Target, the EAL domain protein AZC_3085 from Azorhizobium caulinodans: RLELEMALRDVIQRRTSALSLHYQPVVSARTGGLVGFEALVRWYSETHGPVSPALFVPLAEAGGFAERLGAWVIETAISACAGWNVRRRAHGLAPWHIAINLSATEVVAPDLIERVRQTMAFHGLPPQCVCFELTESAILNQPEIAIETLSRLRALGCTTAIDDFGTGYSSLSYLQRLPMDVLKIDRSFVLDMVDNSRSREIVRVMIEMAHGLGMSVVAEGVETTGALQILRQMGCDRAQGFLFGRAMPGDVAGTLPETLA
Starting binder, a nanobody: QVQLVESGGGLVQAGGSLRLSCAASGSIYSINEAGWYRQAPGKERELVAAIDSDGITNYADSVKGRFTISRDNAKNTVYLQMNSLKPEDTAVYYCNFDIPNNPNRPGVYQNYWGKGTPVTVSS

A model of the two together, with the target as the first chain:
Amino acid sequence: RLELEMALRDVIQRRTSALSLHYQPVVSARTGGLVGFEALVRWYSETHGPVSPALFVPLAEAGGFAERLGAWVIETAISACAGWNVRRRAHGLAPWHIAINLSATEVVAPDLIERVRQTMAFHGLPPQCVCFELTESAILNQPEIAIETLSRLRALGCTTAIDDFGTGYSSLSYLQRLPMDVLKIDRSFVLDMVDNSRSREIVRVMIEMAHGLGMSVVAEGVETTGALQILRQMGCDRAQGFLFGRAMPGDVAGTLPETLA
Amino acid sequence: QVQLVESGGGLVQAGGSLRLSCAASGSIYSINEAGWYRQAPGKERELVAAIDSDGITNYADSVKGRFTISRDNAKNTVYLQMNSLKPEDTAVYYCNFDIPNNPNRPGVYQNYWGKGTPVTVSS
């Protein structure tokens, strides 16, 4: 643990090629059209091999360098998306969007908003192409500050998403007060609904609720055409999962066709 | 508040054609995605056709080659051309638009449903 934390700190400080971003496609549930990507951090340690984000992201938070890691992620993801969209605009196509995860530590960092604004301006990426995702638990860590930060990100023109929804608490009163544009349905619900009619009804209610609150919905963990067809019947907006592709390097992501299926 | 209004439904003989239209009743800035759904009595609602802002389309297998979805962005109107109609196409047809909610936040969409237009295909 301490060896891995020190190795991660060194990699972040030196900015070596051991850290990279991979991008998982997000599609329209209705058409299968590629809408954009979620940026996912990857670490290949020379000593420890590939290190799961589930292991090293908490280490970055505990070690006090989550903000530095987050700054690199934001810069890299925005740069990649800006590059894709130069090519797309040349062909008269709608821009792709990029979803970027924020940690509990990052959301309360005082320089986040100005750094995001400067990064988007520098790379020429319109804010409406950028979505910031935050888990329920990350918001609850310091809710007053998190809500203010999310409101300021929305004021810049970015969108905001609540991630892993349904794995924590689900007070409707609390949810309606959050400055969120997107609700992401956790993969556990989406996988379970195929064979479980009760789970299917829960997913349907989540979609209806999100739409009633003015939010759009992304369903995670879509692995079969059967799951996609169920989501289509429910009016789900977007989907991601292995049916459409796993996370991939940015140069590969940029070559994907307009429709995935 | 935005309301979607379908038109063009009615009674038609098998083999005939109908063209459905869907337009918003208020001022809207654009349509992101649009779709046509149908629901026959006692059946689940199904997606018939969808079209995105790039013109990418998707069709149910039962209507491929017979139905065509199109959009007129200048009029913010979406059409469903239904050819070679069969009695099995009898249903209430609903349009569904994904529309920017606020011009100052162009990445925020709200989903709207029409009230439906009945289509009856007689043998």

EAL domains are best known for breaking down the bacterial messenger cyclic di-GMP. Every structure and binding outcome described here is computed from models of the target and binder together; none is measured. Residues are numbered sequentially along each chain.

The modelled site is polar and rich in charge. Target arginines R30, R154, R232 and R238 lie among the acids D181, D237 and E258, with small patches such as A94 and T31 between them. In the starting binder, CDR1 contributes E33, which pairs with target R30 and hydrogen-bonds to S28. CDR2 lies along R30, T31, A94 and E258 through A50, D54, I56 and N58. CDR3 reaches Q128, R154, C158, D181 and H211 through R105, P106, V108 and N111. Framework residues R45 and L47 contact Q233, R30 and R232. This binder is the first baseline.

### Variant 1: R105T/N111L

The R105T/N111L variant is predicted to be strongly destabilizing for binding, so the baseline is unchanged. Both positions are in CDR3. In the baseline, R105 forms a salt bridge with target D181, hydrogen-bonds to the backbone of R154 and C158, and packs against R154 despite the like charge. N111 packs against H211. The variant yields no dependable modelled pose, so its new contacts cannot be read. A likely reason is that threonine is too short and uncharged to replace the arginine, though the N111L substitution may share the blame.

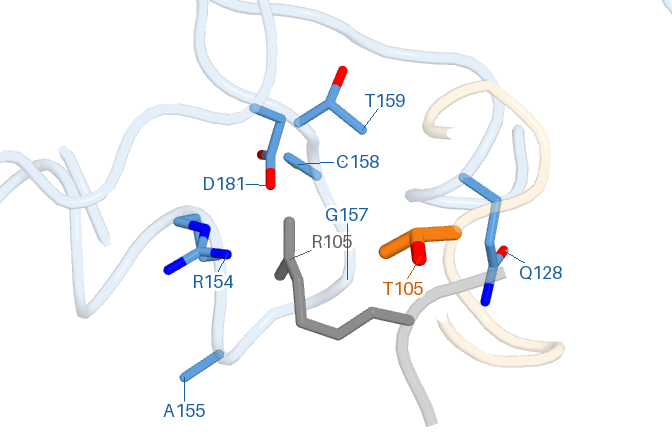
Close-up of R105T, with the old side chain in gray, the new one in orange and target residues, including R154, C158 and D181, in blue. Here and below, any dashes link polar atoms that lie close in one sampled model; some don't hold up in repeat predictions, and the text doesn't count them.

### Variant 2: V108Y/N111A

The V108Y/N111A variant's predicted affinity probably sinks far below the baseline, which stays in place. Both substitutions are again in CDR3. V108 packs against target D181 and N111 against H211 before the change; afterwards the model finds no reliable placement. Tyrosine is much bulkier than valine and may not fit the same space, while alanine removes the polar group at 111. The two effects cannot be separated.

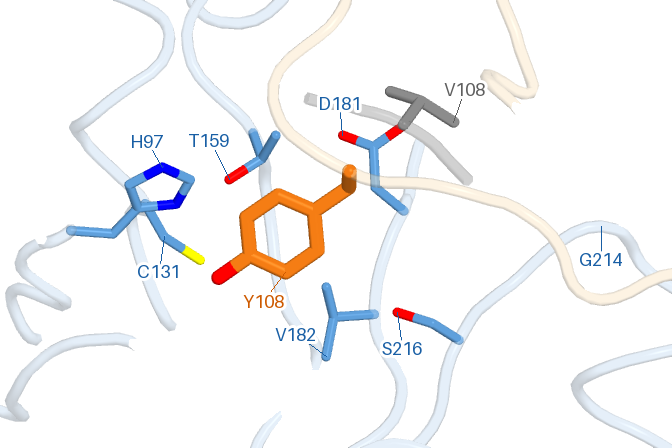
Close-up of V108Y, with target residues including T159, D181 and G214.

### Variant 3: A50L/N58R

With A50L/N58R, the binder is predicted to bind the target much less readily, and the baseline is kept. In CDR2, A50 packs against target R30, while N58 hydrogen-bonds to the backbone of R30 and packs against T31. No trustworthy pose remains to show what replaces these contacts. One plausible cause is the added positive charge of N58R beside R30 and R232, but the larger A50L side chain could also contribute.

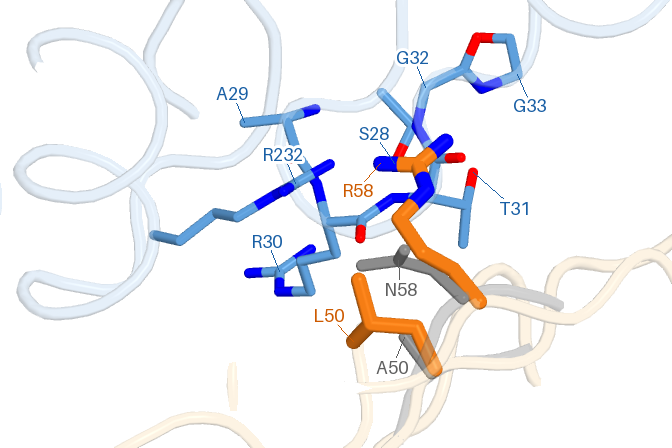
Close-up of N58R and A50L, laid onto the earlier design's pose, with target residues including R30, T31 and R232.

### Variant 4: I56S

The I56S variant is predicted to be strongly destabilizing for binding, and the baseline stands. I56, in CDR2, packs against target E258. Serine is smaller and polar, so it probably gives up much of that packing. Yet the model loses its confident pose altogether, a larger effect than this single contact readily explains.

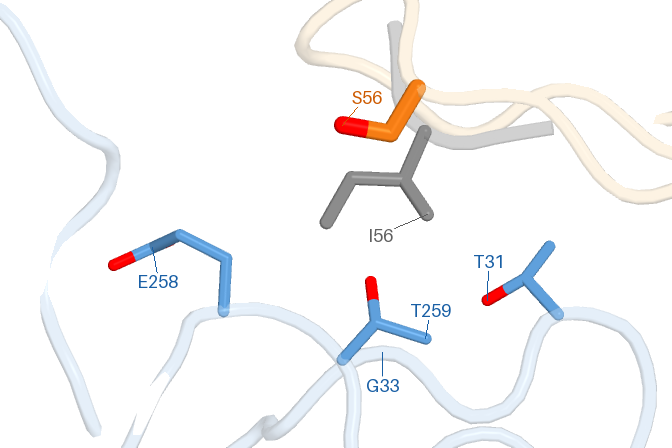
Close-up of I56S, with target residues T31, G33, E258 and T259.

### Variant 5: I56F/Y109F

The I56F/Y109F variant's predicted affinity probably stays level with the baseline, and neither substitution is carried forward. F56 keeps the CDR2 packing against target E258 that I56 provides. In CDR3, Y109 only grazes G214, and F109 makes similarly light contact with S216 and R238. The even result is consistent with a bulky, nonpolar side chain being sufficient at position 56.

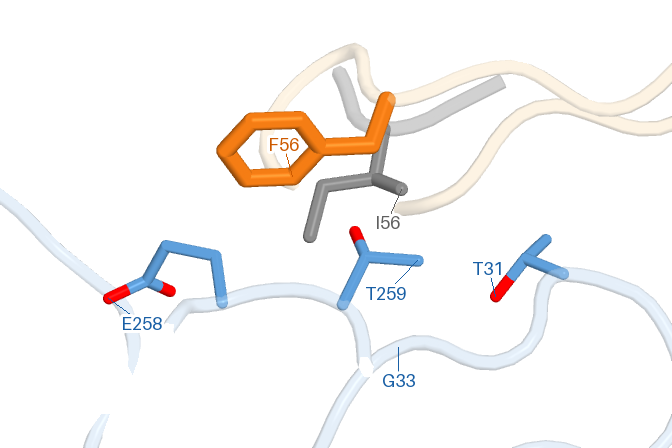
Close-up of I56F, with target residues T31, G33, E258 and T259.

### Variant 6: D52E/R105Q

With D52E/R105Q, the binder is predicted to bind the target much less readily; the baseline remains. D52, in CDR2, has only slight contact with target T31. R105 has far more to lose: its salt bridge with D181, its hydrogen bonds to the backbone of R154 and C158, and its packing against R154. The variant has no confidently modelled pose. Glutamine can hydrogen-bond but carries no charge to pair with D181, a probable weakness, although D52E is not excluded as a contributor.

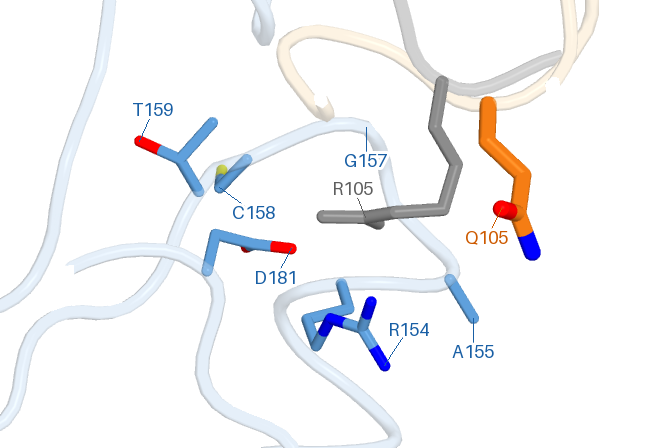
Close-up of R105Q, with target residues including R154, C158 and D181.

### Variant 7: E33H/R105S

The E33H/R105S variant is predicted to be strongly destabilizing for binding, leaving the baseline as it was. E33, in CDR1, hydrogen-bonds to target S28 and forms a salt bridge with R30, while R105 pairs with D181 from CDR3. The modelled pose is no longer dependable. Both substitutions remove a charge that has an opposite partner on the target, which probably explains much of the loss, but not how it divides between them.

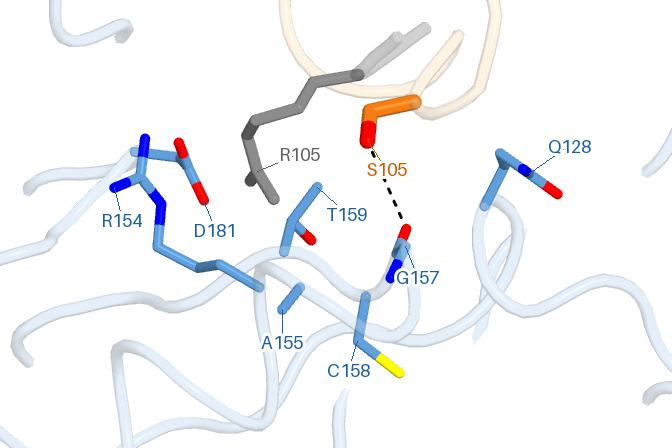
Close-up of R105S, with target residues including Q128, R154 and D181.

### Variant 8: N58D/R105K

The N58D/R105K variant's predicted affinity probably sinks far below the baseline, which is retained. N58 hydrogen-bonds to the backbone of target R30 and packs against T31; R105 contacts R154, C158 and D181. Neither set of contacts can be traced in the variant, whose pose is unreliable. Lysine keeps the positive charge but lacks arginine's broader hydrogen-bonding group, so it may not serve all the same partners. The role of N58D remains unresolved.

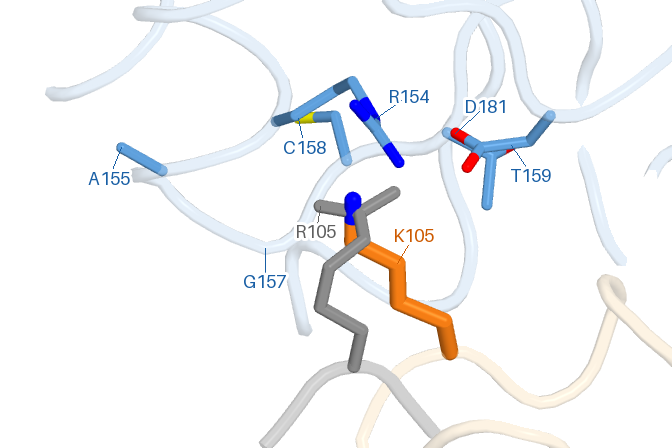
Close-up of R105K, with target residues including R154, C158 and D181.

### Variant 9: A50I/I56Y

With A50I/I56Y, the binder is predicted to bind the target much less readily, and the baseline does not change. Both residues are in CDR2, where A50 packs against target R30 and I56 against E258. The model offers no firm pose for the pair. Crowding by the larger isoleucine at position 50 is a possible cause, but the contacts do not show whether A50I or I56Y matters more.

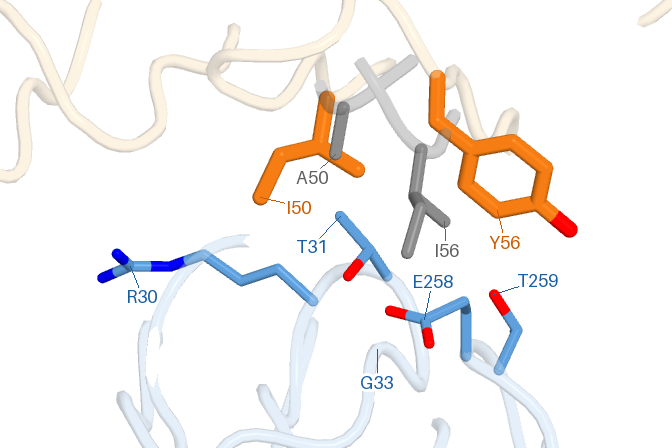
Close-up of I56Y and A50I, with target residues including R30, T31 and E258.

### Variant 10: D54Q

The D54Q variant is predicted to be stabilizing for binding, a plain gain, and becomes the new baseline. In CDR2, D54 forms a salt bridge with target R88 but also sits near the like-charged E258. Q54 gives up the salt bridge while keeping the hydrogen bond to the backbone of A94 and the packing against A94. Relief from repulsion by E258 probably outweighs the lost pairing with R88.

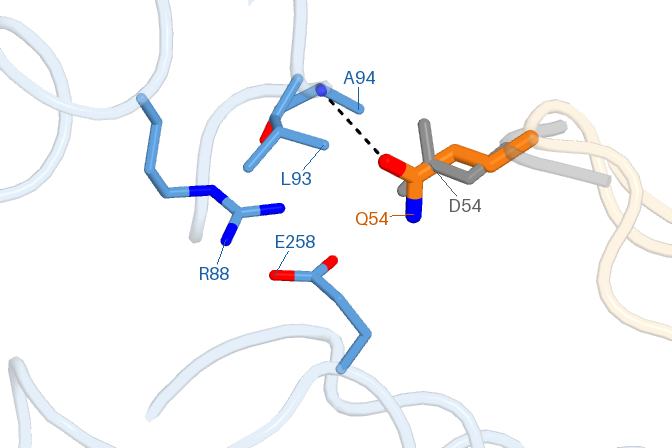
Close-up of D54Q, with target residues R88, L93, A94 and E258.

### Variant 11: N58Q

The N58Q variant's predicted affinity probably sinks below the baseline, so N58 is kept. This CDR2 asparagine hydrogen-bonds to the backbone of target R30 and packs against T31. Q58 still packs against T31 and adds R232, but the hydrogen bond disappears. The longer side chain probably places its polar end less favorably, and the extra packing does not appear to compensate.

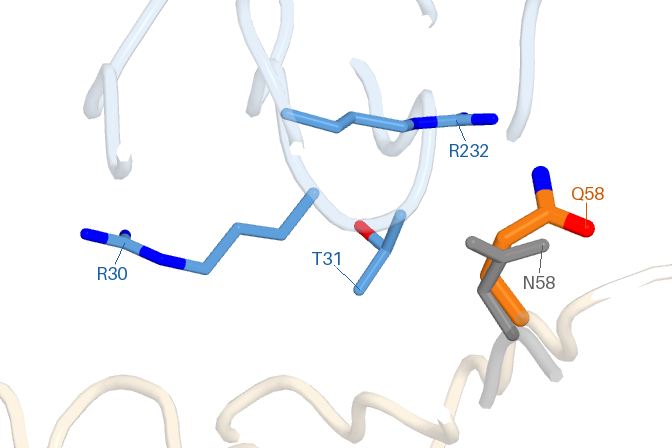
Close-up of N58Q, with target residues R30, T31 and R232.

### Variant 12: D98E/Y109F

With D98E/Y109F, the binder is predicted to bind the target much more readily, and both CDR3 substitutions enter the baseline. D98 already pairs with target R30; E98 keeps that salt bridge and adds one with R238, although D237 remains close with like charge. F109 touches G214 and S216 lightly, as Y109 does, and also reaches R238. Elsewhere, N111 gains hydrogen bonds to R30 and H211, R45 gains one to the backbone of Q233, and V108 loses its packing against T159. The longer acid's second charge pairing is a likely contributor, but the gain belongs to the pair of substitutions.

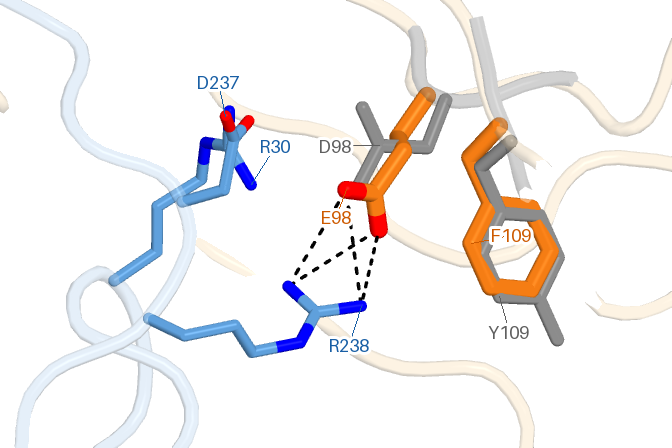
Close-up of D98E and Y109F, with target residues R30, D237 and R238.

### Variant 13: N111Q

The N111Q variant is predicted to be neutral for binding, and the baseline keeps N111. In CDR3, N111 hydrogen-bonds to target R30, H211 and D237 and packs against H211. Q111 retains the bond to D237 and gains one to the backbone of G235, but loses the contacts with R30 and H211. Elsewhere, Q54 gains a hydrogen bond to E258 while N96 loses one to R30. These exchanges of polar contacts plausibly balance out.

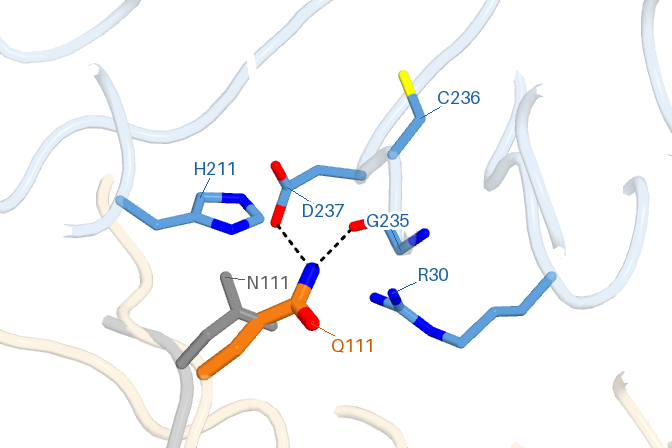
Close-up of N111Q, with target residues including R30, H211 and D237.

### Variant 14: P100V/G107A

The P100V/G107A variant's predicted affinity probably rises above the baseline, a plain gain, and both substitutions are adopted. Both are in CDR3. Neither P100 nor V100 has a steady target contact, whereas G107 only grazes Q128 and T159 and A107 packs against Q128. Y37 also gains a hydrogen bond to R30, and F109 now packs against S216 and D237. The added methyl group of alanine may help fill the space beside Q128, but P100V could also contribute.

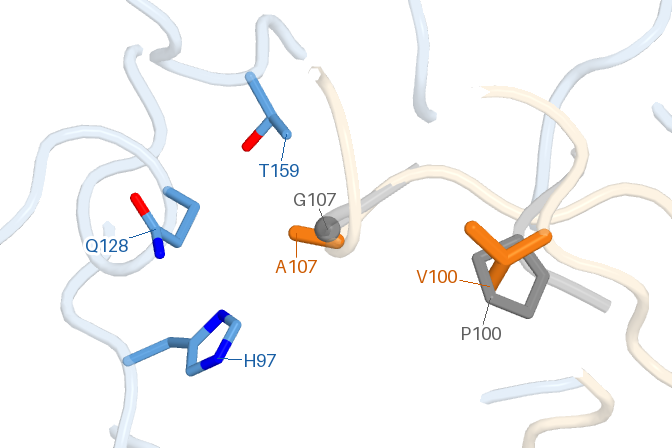
Close-up of G107A and P100V, with target residues H97, Q128 and T159.

### Final design

The last variant is the overall best. It carries D54Q, D98E, P100V, G107A and Y109F, and its predicted binding is far stronger than that of the starting binder.

Final binder: QVQLVESGGGLVQAGGSLRLSCAASGSIYSINEAGWYRQAPGKERELVAAIDSQGITNYADSVKGRFTISRDNAKNTVYLQMNSLKPEDTAVYYCNFEIVNNPNRPAVFQNYWGKGTPVTVSS

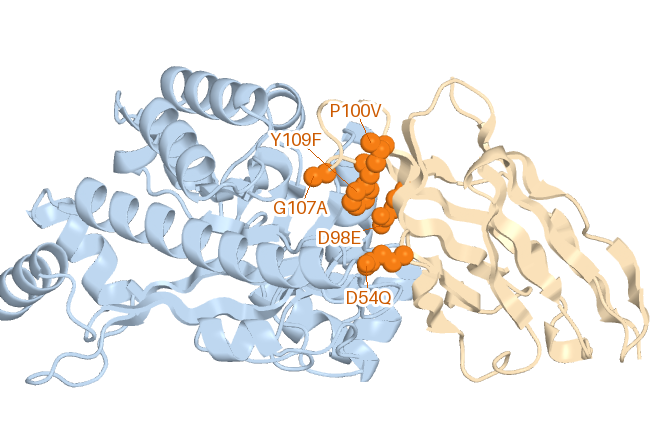
The whole final complex, with the target in pale blue, the binder in pale orange and the side chains that differ from the start as orange spheres.

### What this target favors in a binder

The predictions favor a binder that answers the target's charges precisely. Acidic side chains suit the arginine cluster: E33 and E98 both pair with R30 and R238 in the final model. At position 105, arginine is the choice to keep. Threonine, glutamine, serine and lysine all accompany large predicted losses, though always alongside another substitution.

Position 54 favors a neutral, polar side chain that holds A94 without bringing a negative charge near E258. Position 56 appears to need nonpolar bulk: phenylalanine is tolerated in a paired variant, while serine alone fares badly. Asparagine fits position 58, where even the closely related glutamine is predicted to be worse. Position 111 accepts either asparagine or glutamine, both able to hydrogen-bond.

Small A50 and V108 are best left alone, since larger replacements appear only in failing pairs, where blame stays shared. Alanine at 107 and phenylalanine at 109 add modest packing in the final model, but their separate value is unproven. The main things to avoid are losing a paired charge, placing like charges together without a compensating partner, and assuming that a longer side chain will keep a shorter one's hydrogen bonds.